The surface this nanobody covered was mostly helical, with some adjoining loop and strand, and mixed hydrophobic side chains with polar and charged ones. It belongs to a Phage-Barnase-EndoU-ColicinE5/D-RelE like nuclease 3 domain-containing protein from Sulfurimonadaceae. Every structure and binding effect described here is a computational prediction, not a measurement.

Target sequence: MPKQLICDLMKVALSDSRSQDYITFPLHEKCIRRVHAILNLNLTGYQCYIHCNDIRHVYNRHPLDHHYLCYIPDILKNFNRIEKENTTDRRTGKSQLVYKFYKKYNGNVVKLVKVRVHQDKTINLKTLFTIGDEGQ

Starting nanobody: QVQLVESGGGLVQAGGTLKLSCAASGSTSNINIMAWYRQAPGKQRELVASIFFDVKPYYADSVKGRFTISKDNAENTLYLRMNSLKPEDTAVYYCKAIPLPDDEPISYWGQGTQVTVSS

In silico complex, binder last:
């Protein structure tokens, strides 16, 4: 049911610009196994974390792509490619390690960017959007 | 599984008003996003307006303030009310529905309705 929990949270986030609601749900075993095999990253016991502010960020930056947020569980389970990248958080100026999940849907590639928060055992939504033809 | 039929297009003079309808039939219970697109001759199809979970309409900048999207859930019908029409609004208008099934998103398109705005 994680898909429906996310879709319901999206309704809250878009109906109330001040909402601070969030959801968590456990990662699917397939996701944990595949991430470990590819990146040697152990996500056992981690939760996927999604906050209304992150949903609003995706909606405001990527209004044609935000419906893919409901598919985060499928993207995490069935991604075509995963990468890690060291990047700079624009807000803090500090380095952070992000994990990029790529999933193809009918000729579109959806890029899901997550940040691992080890202390909380969560992977937090940073952004989601489609990569067009050249991001292929 | 979802069929979309547009209607309400036609010829109208600049400054005029039209109301487009898109009747949805079939497996409509999971349709979470509906939208209007348009395609002028020789141009790419572009998003005009969308409605997300019946909560928040989105409008392209070129139509803000002139067009209004709405949905009648009892009739499973999407509407586009177009005011202050301009010749550059001339296009085939298409309805799009995006049900959100568990496996992957699926898009359905109608056949389109012609809107022609004369000066």
């Amino acid at each position: 049911m994680p898909k429906q929990l996310i879709c319901d949270l999206m309704k809250v986030a878009l109906s109330d610009s001040r909402s601070q609601d969030y959801i968590t749900f456990p990662l699917h075993e397939k996701c944990i196994r595949r991430v470990h095999a590819i990146l040697n990253l152990n996500l056992t016991g981690y939760q996927c974390y999604i906050h209304c502010n992150d949903i609003r960020h995706v909606y405001n930056r990527h209004p044609l792509d935000h419906h893919y947020l409901c598919y985060i569980p499928d993207i995490l389970k069935n991604f075509n490619r995963i990468e890690k990248e060291n990047t700079t958080d624009r807000r803090t100026g500090k380095s952070q390690l992000v994990y990029k999940f790529y999933k193809k849907y009918n000729g579109n590639v959806v890029k899901l960017v997550k940040v691992r928060v080890h202390q909380d055992k969560t992977i937090n939504l940073k952004t989601l959007f489609t990569i067009g033809d050249e991001g292929q | 599984q979802v069929q979309l039929v547009e209607s309400g297009g036609g010829l109208v003079q600049a400054g005029g008003t039209l109301k487009l309808s898109c009747a949805a039939s079939g497996s409509t219970s999971n349709i979470n996003i509906m939208a209007w697109y348009r395609q002028a001759p020789g141009k790419q199809r572009e998003l005009v307006a969308s409605i997300f979970f019946d909560v928040k309409p989105y409008y392209a900048d070129s139509v803000k303030g002139r067009f209004t999207i709405s949905k009648d859930n009892a009739e499973n019908t999407l509407y586009l009310r177009m005011n202050s029409l301009k010749p550059e609004d001339t296009a085939v208008y298409y309805c799009k529905a995006i049900p959100l099934p568990d496996d992957e998103p699926i898009s359905y398109w109608g056949q389109g309705t012609q809107v022609t705005v004369s000066s």

Numbering runs sequentially along each chain rather than following an antibody scheme. Each design was compared with the baseline, meaning the best design up to that point.

The first change was Asp102Asn in CDR3, where the aspartate formed a salt bridge with the target's Lys3. It was predicted to improve binding greatly and became the baseline. Asn102 made backbone hydrogen bonds to Lys3 and Tyr71, while the binder's Leu100 and Pro101 lost theirs and Pro101 settled against the target's Lys3, Gln4 and Cys7. A neutral residue apparently allowed a loop fit worth more than the salt bridge.

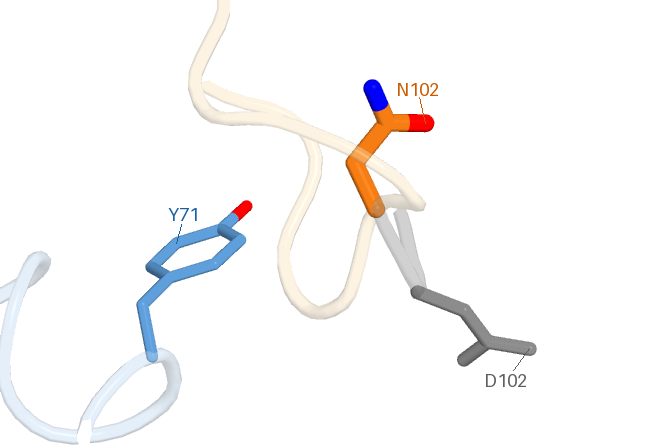
Asp102Asn near the target's Tyr71, with the old binder overlaid on the new pose, the old side chain gray, the new one orange and target residues blue. Each close-up shows one of several predicted models, with close polar atoms joined by dashes; the text counts only contacts that most of the models share.

Glu104Gly removed a CDR3 side chain that only grazed the target's Tyr71. The design ranked far worse, and no reliable pose emerged. So faint a contact cannot explain that, but glycine may have loosened the loop.

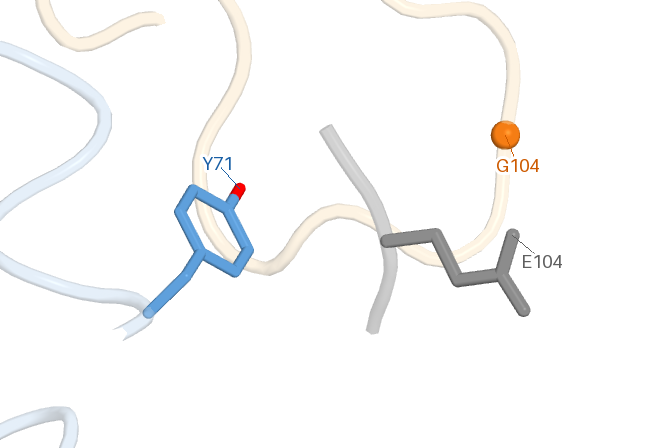
Glu104Gly overlaid on the earlier pose, beside the target's Tyr71.

In CDR2, Tyr58Ile replaced a ring resting on the target's Pro63. This scored below the baseline. Isoleucine touched the target's Tyr59 instead, probably a poor trade for the close fit an aromatic ring can make with proline.

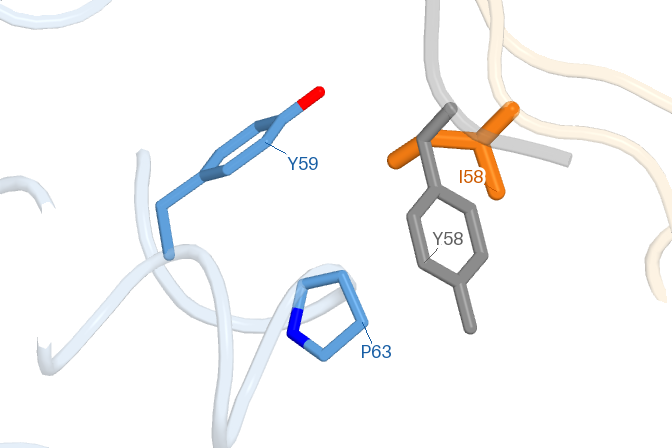
Tyr58Ile with the target's Tyr59 and Pro63.

Phe52Tyr + Leu100Gly altered both loops. Phe52 had lain against the target's Met10, Leu14 and His66, and Leu100 against Cys7, His67, Cys70 and Tyr71. The pair was predicted to impair binding severely. Tyr52 lost His66, Gly100 held no lasting contact, and CDR3 also lost its Pro101 contact with Gln4 and its Asp103 bond to Lys3. The binder's Leu47 gained Pro63. Stripping out the leucine's hydrophobic bulk is a plausible cause, though neither change was tested alone.

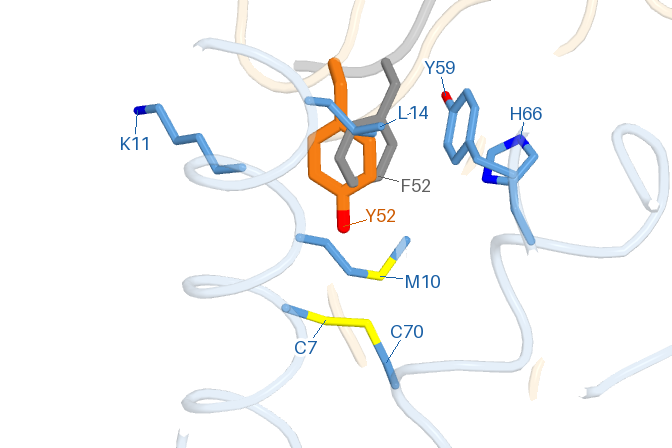
Phe52Tyr among target residues including Met10, Leu14 and His66.

Next came Asp103Phe, at a CDR3 residue with a backbone hydrogen bond to the target's Lys3. It was far inferior by the score and could not be placed with confidence. A bulky ring may have disrupted the turn, or the negative charge may have mattered near the lysine.

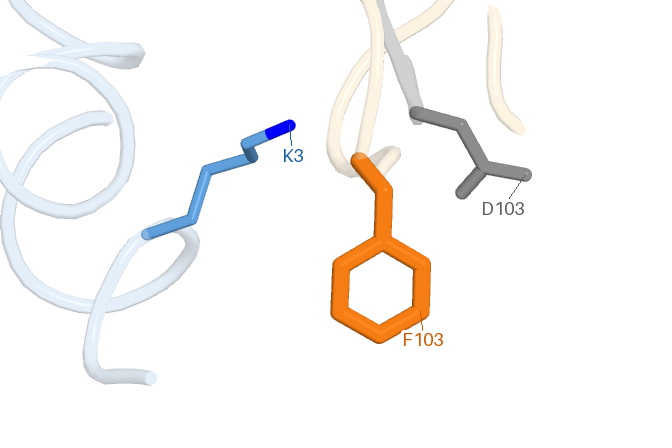
Asp103Phe and the target's Lys3.

Phe53Ile changed a CDR2 ring lying along the target's Lys11. It ranked worse. Isoleucine only brushed Lys11, and the binder's Val55 lost the target's Ser15, suggesting that a broad ring covered lysine's hydrocarbon stem better than a shorter, branched chain.

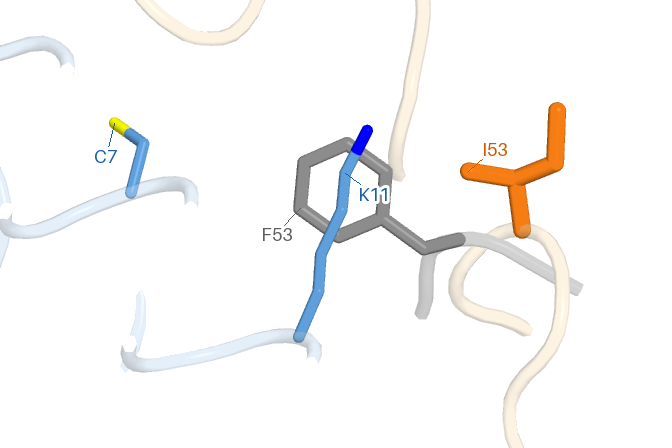
Phe53Ile with the target's Cys7 and Lys11.

Pro101Gly took away the CDR3 ring that sat against the target's Lys3, Gln4 and Cys7. The prediction was diminished binding. Glycine hardly reached Lys3, and although Leu100 regained a backbone bond to that lysine, it lost His67 and Tyr71, and Asp103 lost its own bond. Proline probably both supplied contact and held its neighbours in place.

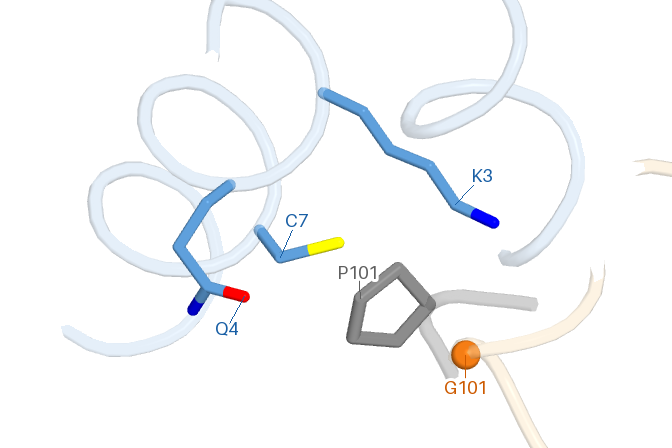
Pro101Gly with the target's Lys3, Gln4 and Cys7.

Asp103Ala + Pro105Met changed the aspartate bonded to the target's Lys3 and a CDR3 proline nestled among the target's Tyr68, Tyr71 and Tyr105. The design scored far below the baseline, with no dependable pose. Either change could have upset the loop, and their effects could not be separated.

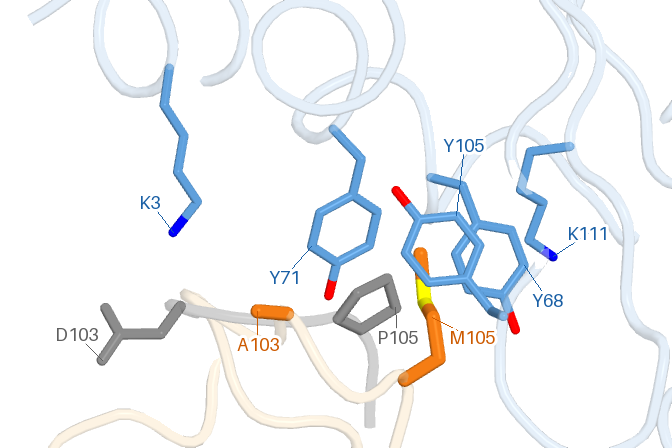
Asp103Ala + Pro105Met with the target's Lys3, Tyr68, Tyr71, Tyr105 and Lys111.

Leu100Val + Asp103Phe shortened the leucine touching the target's Cys7, His67, Cys70 and Tyr71, and again replaced the aspartate bonded to Lys3. It ranked much worse and its placement was uncertain. Asp103Phe had done that alone, so little could be learned about valine.

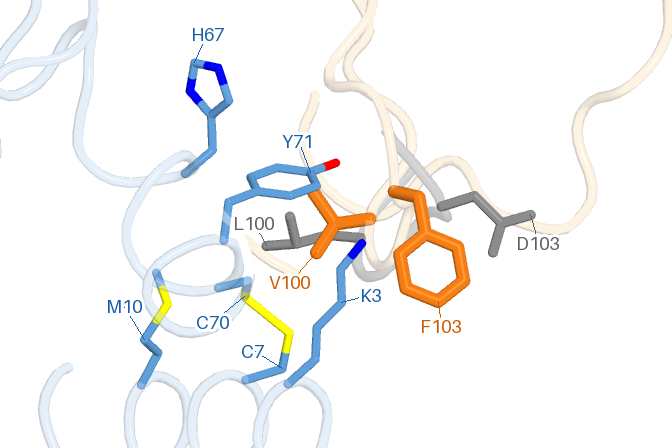
Leu100Val + Asp103Phe with target residues including Lys3, His67, Cys70 and Tyr71.

Phe53Gln + Pro105Ile replaced the ring on the target's Lys11 and the proline among its tyrosines. Binding was predicted to suffer badly, and no convincing pose was found. Lost hydrophobic cover in CDR2, lost rigidity in CDR3, or both could have been responsible.

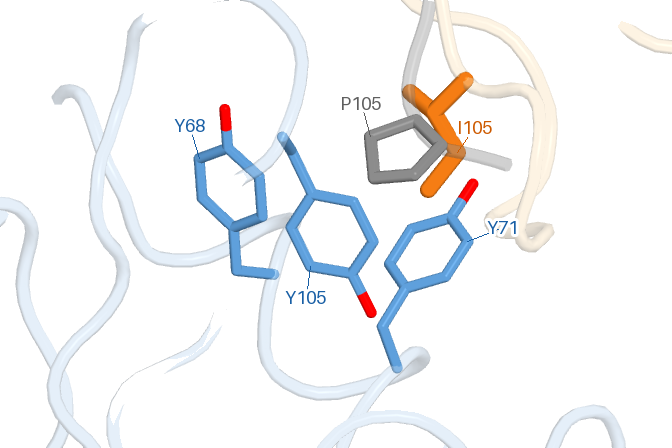
Pro105Ile overlaid on the earlier pose, with the target's Tyr68, Tyr71 and Tyr105.

Asn102Tyr put a large ring where asparagine made backbone bonds to the target's Lys3 and Tyr71. It was inferior by the score. Only the bond to Lys3 survived, perhaps because the extra bulk pushed the loop off Tyr71.

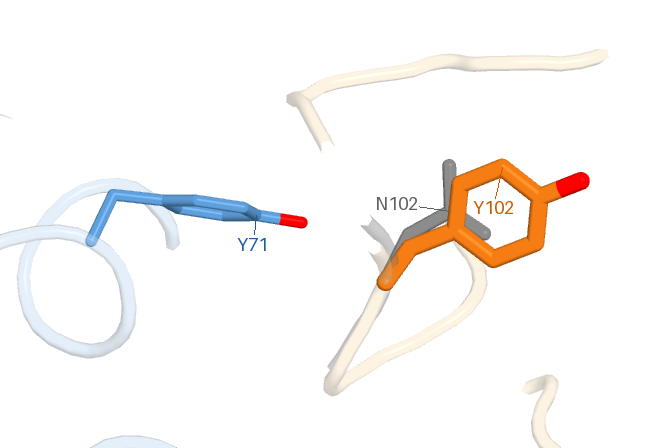
Asn102Tyr beside the target's Tyr71.

Phe52Ile + Asn102Thr changed that same asparagine along with the ring on the target's Met10, Leu14 and His66. The pair was predicted to boost binding and was carried forward. Ile52 touched Leu14, Tyr59 and His66, while the binder's Phe53 picked up Met10. Thr102 kept both backbone bonds and added a hydrogen bond to Tyr71, presumably through its hydroxyl. Better CDR2 packing and the added bond were both plausible contributors, but neither change was isolated.

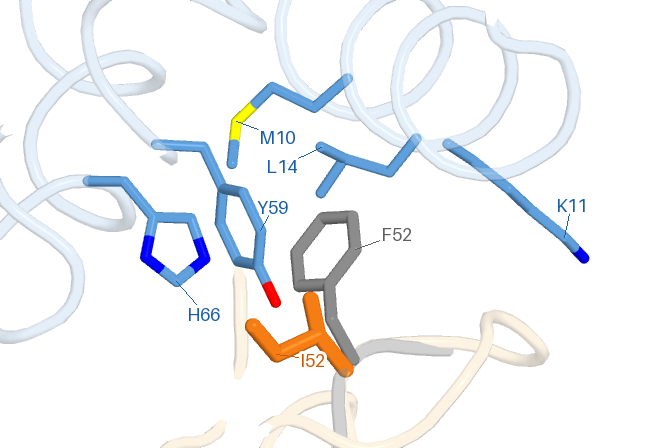
Phe52Ile with the target's Met10, Lys11, Leu14, Tyr59 and His66.

Thr102Lys then replaced the threonine bonded to the target's Lys3 and Tyr71. It scored below the new baseline. The backbone bonds remained but the extra bond to Tyr71 went, and a positive charge near Lys3 may also have been unwelcome.

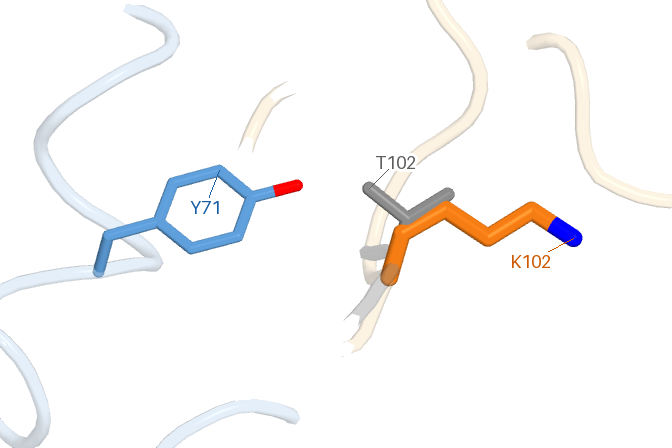
Thr102Lys beside the target's Tyr71.

Pro101Ala revisited the proline on the target's Lys3, Gln4 and Cys7. It was predicted to impair binding sharply. Alanine just skimmed Lys3, Leu100 lost Tyr71, and Asp103 lost its bond to Lys3. As with glycine, the loop seemed to need proline's ring.

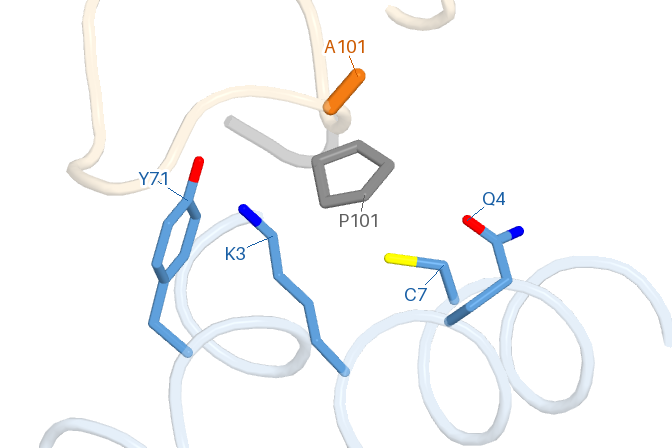
Pro101Ala with the target's Lys3, Gln4, Cys7 and Tyr71.

Thr102Ile exchanged the threonine bonded to the target's Lys3 and Tyr71 for a branched residue without a hydroxyl. The design ranked far worse. Isoleucine kept the backbone bonds and lost only the additional one to Tyr71. That hardly accounts for so large a drop, but it fits a preference for small, neutral, polar side chains here.

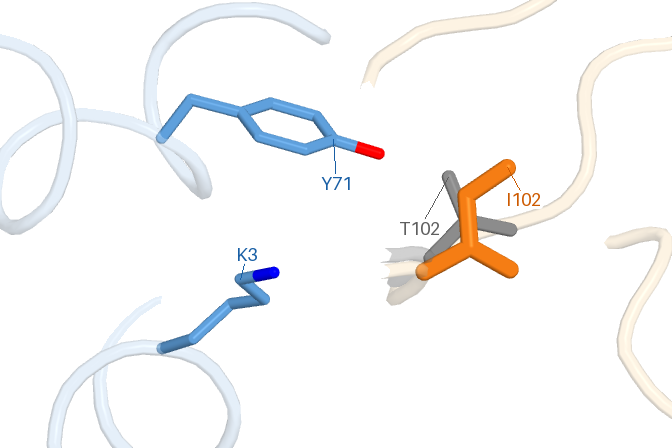
Thr102Ile with the target's Lys3 and Tyr71.

Phe53Asn replaced the ring that now covered the target's Met10 and Lys11. It scored far below the baseline and had no trustworthy pose. Together with the isoleucine result, this suggested that the site needed a large hydrophobic face.

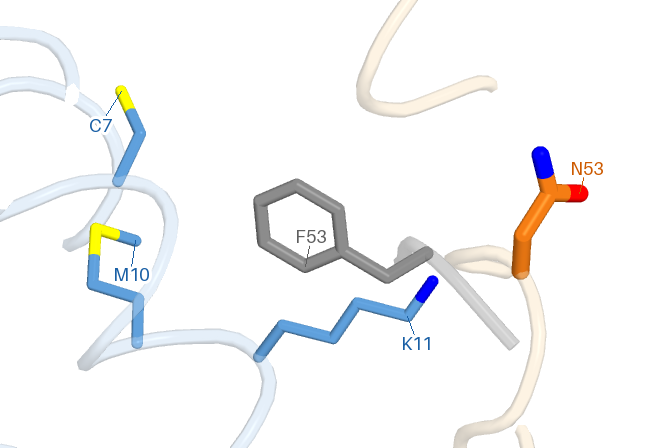
Phe53Asn overlaid on the earlier pose, with the target's Cys7, Met10 and Lys11.

Asp54Leu changed a CDR2 residue with no persistent target contact. Predicted binding diminished greatly, and the pose became uncertain. The contacts offer no explanation, though aspartate may have stabilized the CDR2 turn or complemented the target's Lys11.

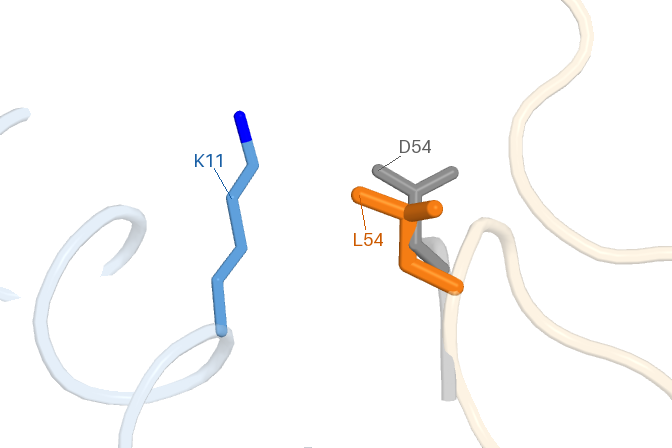
Asp54Leu and the target's Lys11.

Pro57Ser changed another CDR2 residue without a persistent target contact. It was superior by the score and was kept. Serine itself only grazed the target's Tyr59, but Phe53 gained Cys7 and Val55 gained Lys11. Releasing proline's constraint probably let the loop settle closer to the helix.

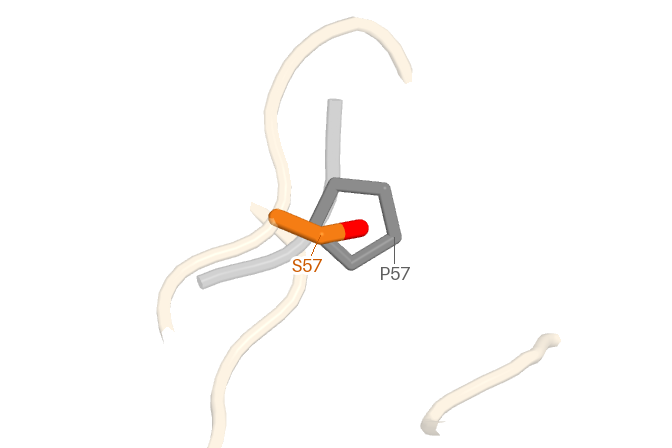
Pro57Ser, with no target residue close enough to be drawn.

That design was the best overall, differing from the start by Phe52Ile + Pro57Ser + Asp102Thr. It ranked far better than the starting nanobody, and its interface was predicted with confidence.

Final nanobody: QVQLVESGGGLVQAGGTLKLSCAASGSTSNINIMAWYRQAPGKQRELVASIIFDVKSYYADSVKGRFTISKDNAENTLYLRMNSLKPEDTAVYYCKAIPLPTDEPISYWGQGTQVTVSS

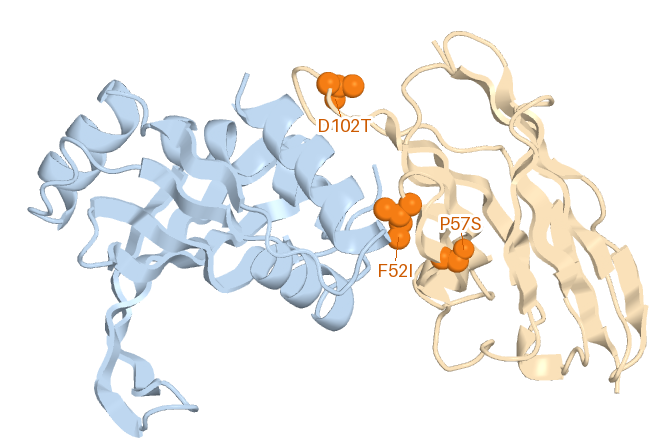
The whole final complex, with the target pale blue, the binder pale orange and side chains that differ from the start as orange spheres.

Against this target, the predictions favored a well-shaped CDR3 on Lys3 and the nearby tyrosines. That meant proline at binder position 101, a small, neutral, polar residue at 102, and retaining Asp103 and Glu104. Leu100, on the target's His67, Cys70 and Tyr71, and Pro105, among the target's tyrosines, also looked worth keeping, although they were only changed in pairs.

In CDR2, the predictions favored a hydrophobic residue at 52 against the target's Leu14, aromatic rings at 53 over Cys7, Met10 and Lys11 and at 58 against Pro63, aspartate at 54, and serine over proline at 57. The final model also placed the binder's Ile33 and Ile98 on His67, Tyr37 and Leu47 on Leu64, Val55 and Lys56 on Leu14, and Lys96 in a salt bridge with Glu134, but those positions were never varied.

The predictions argued against charge, bulk or a purely hydrophobic side chain at 102, smaller or polar residues at 53, and removing the ring at 101. They also warned against treating a loop residue as expendable just because it made little contact with the target.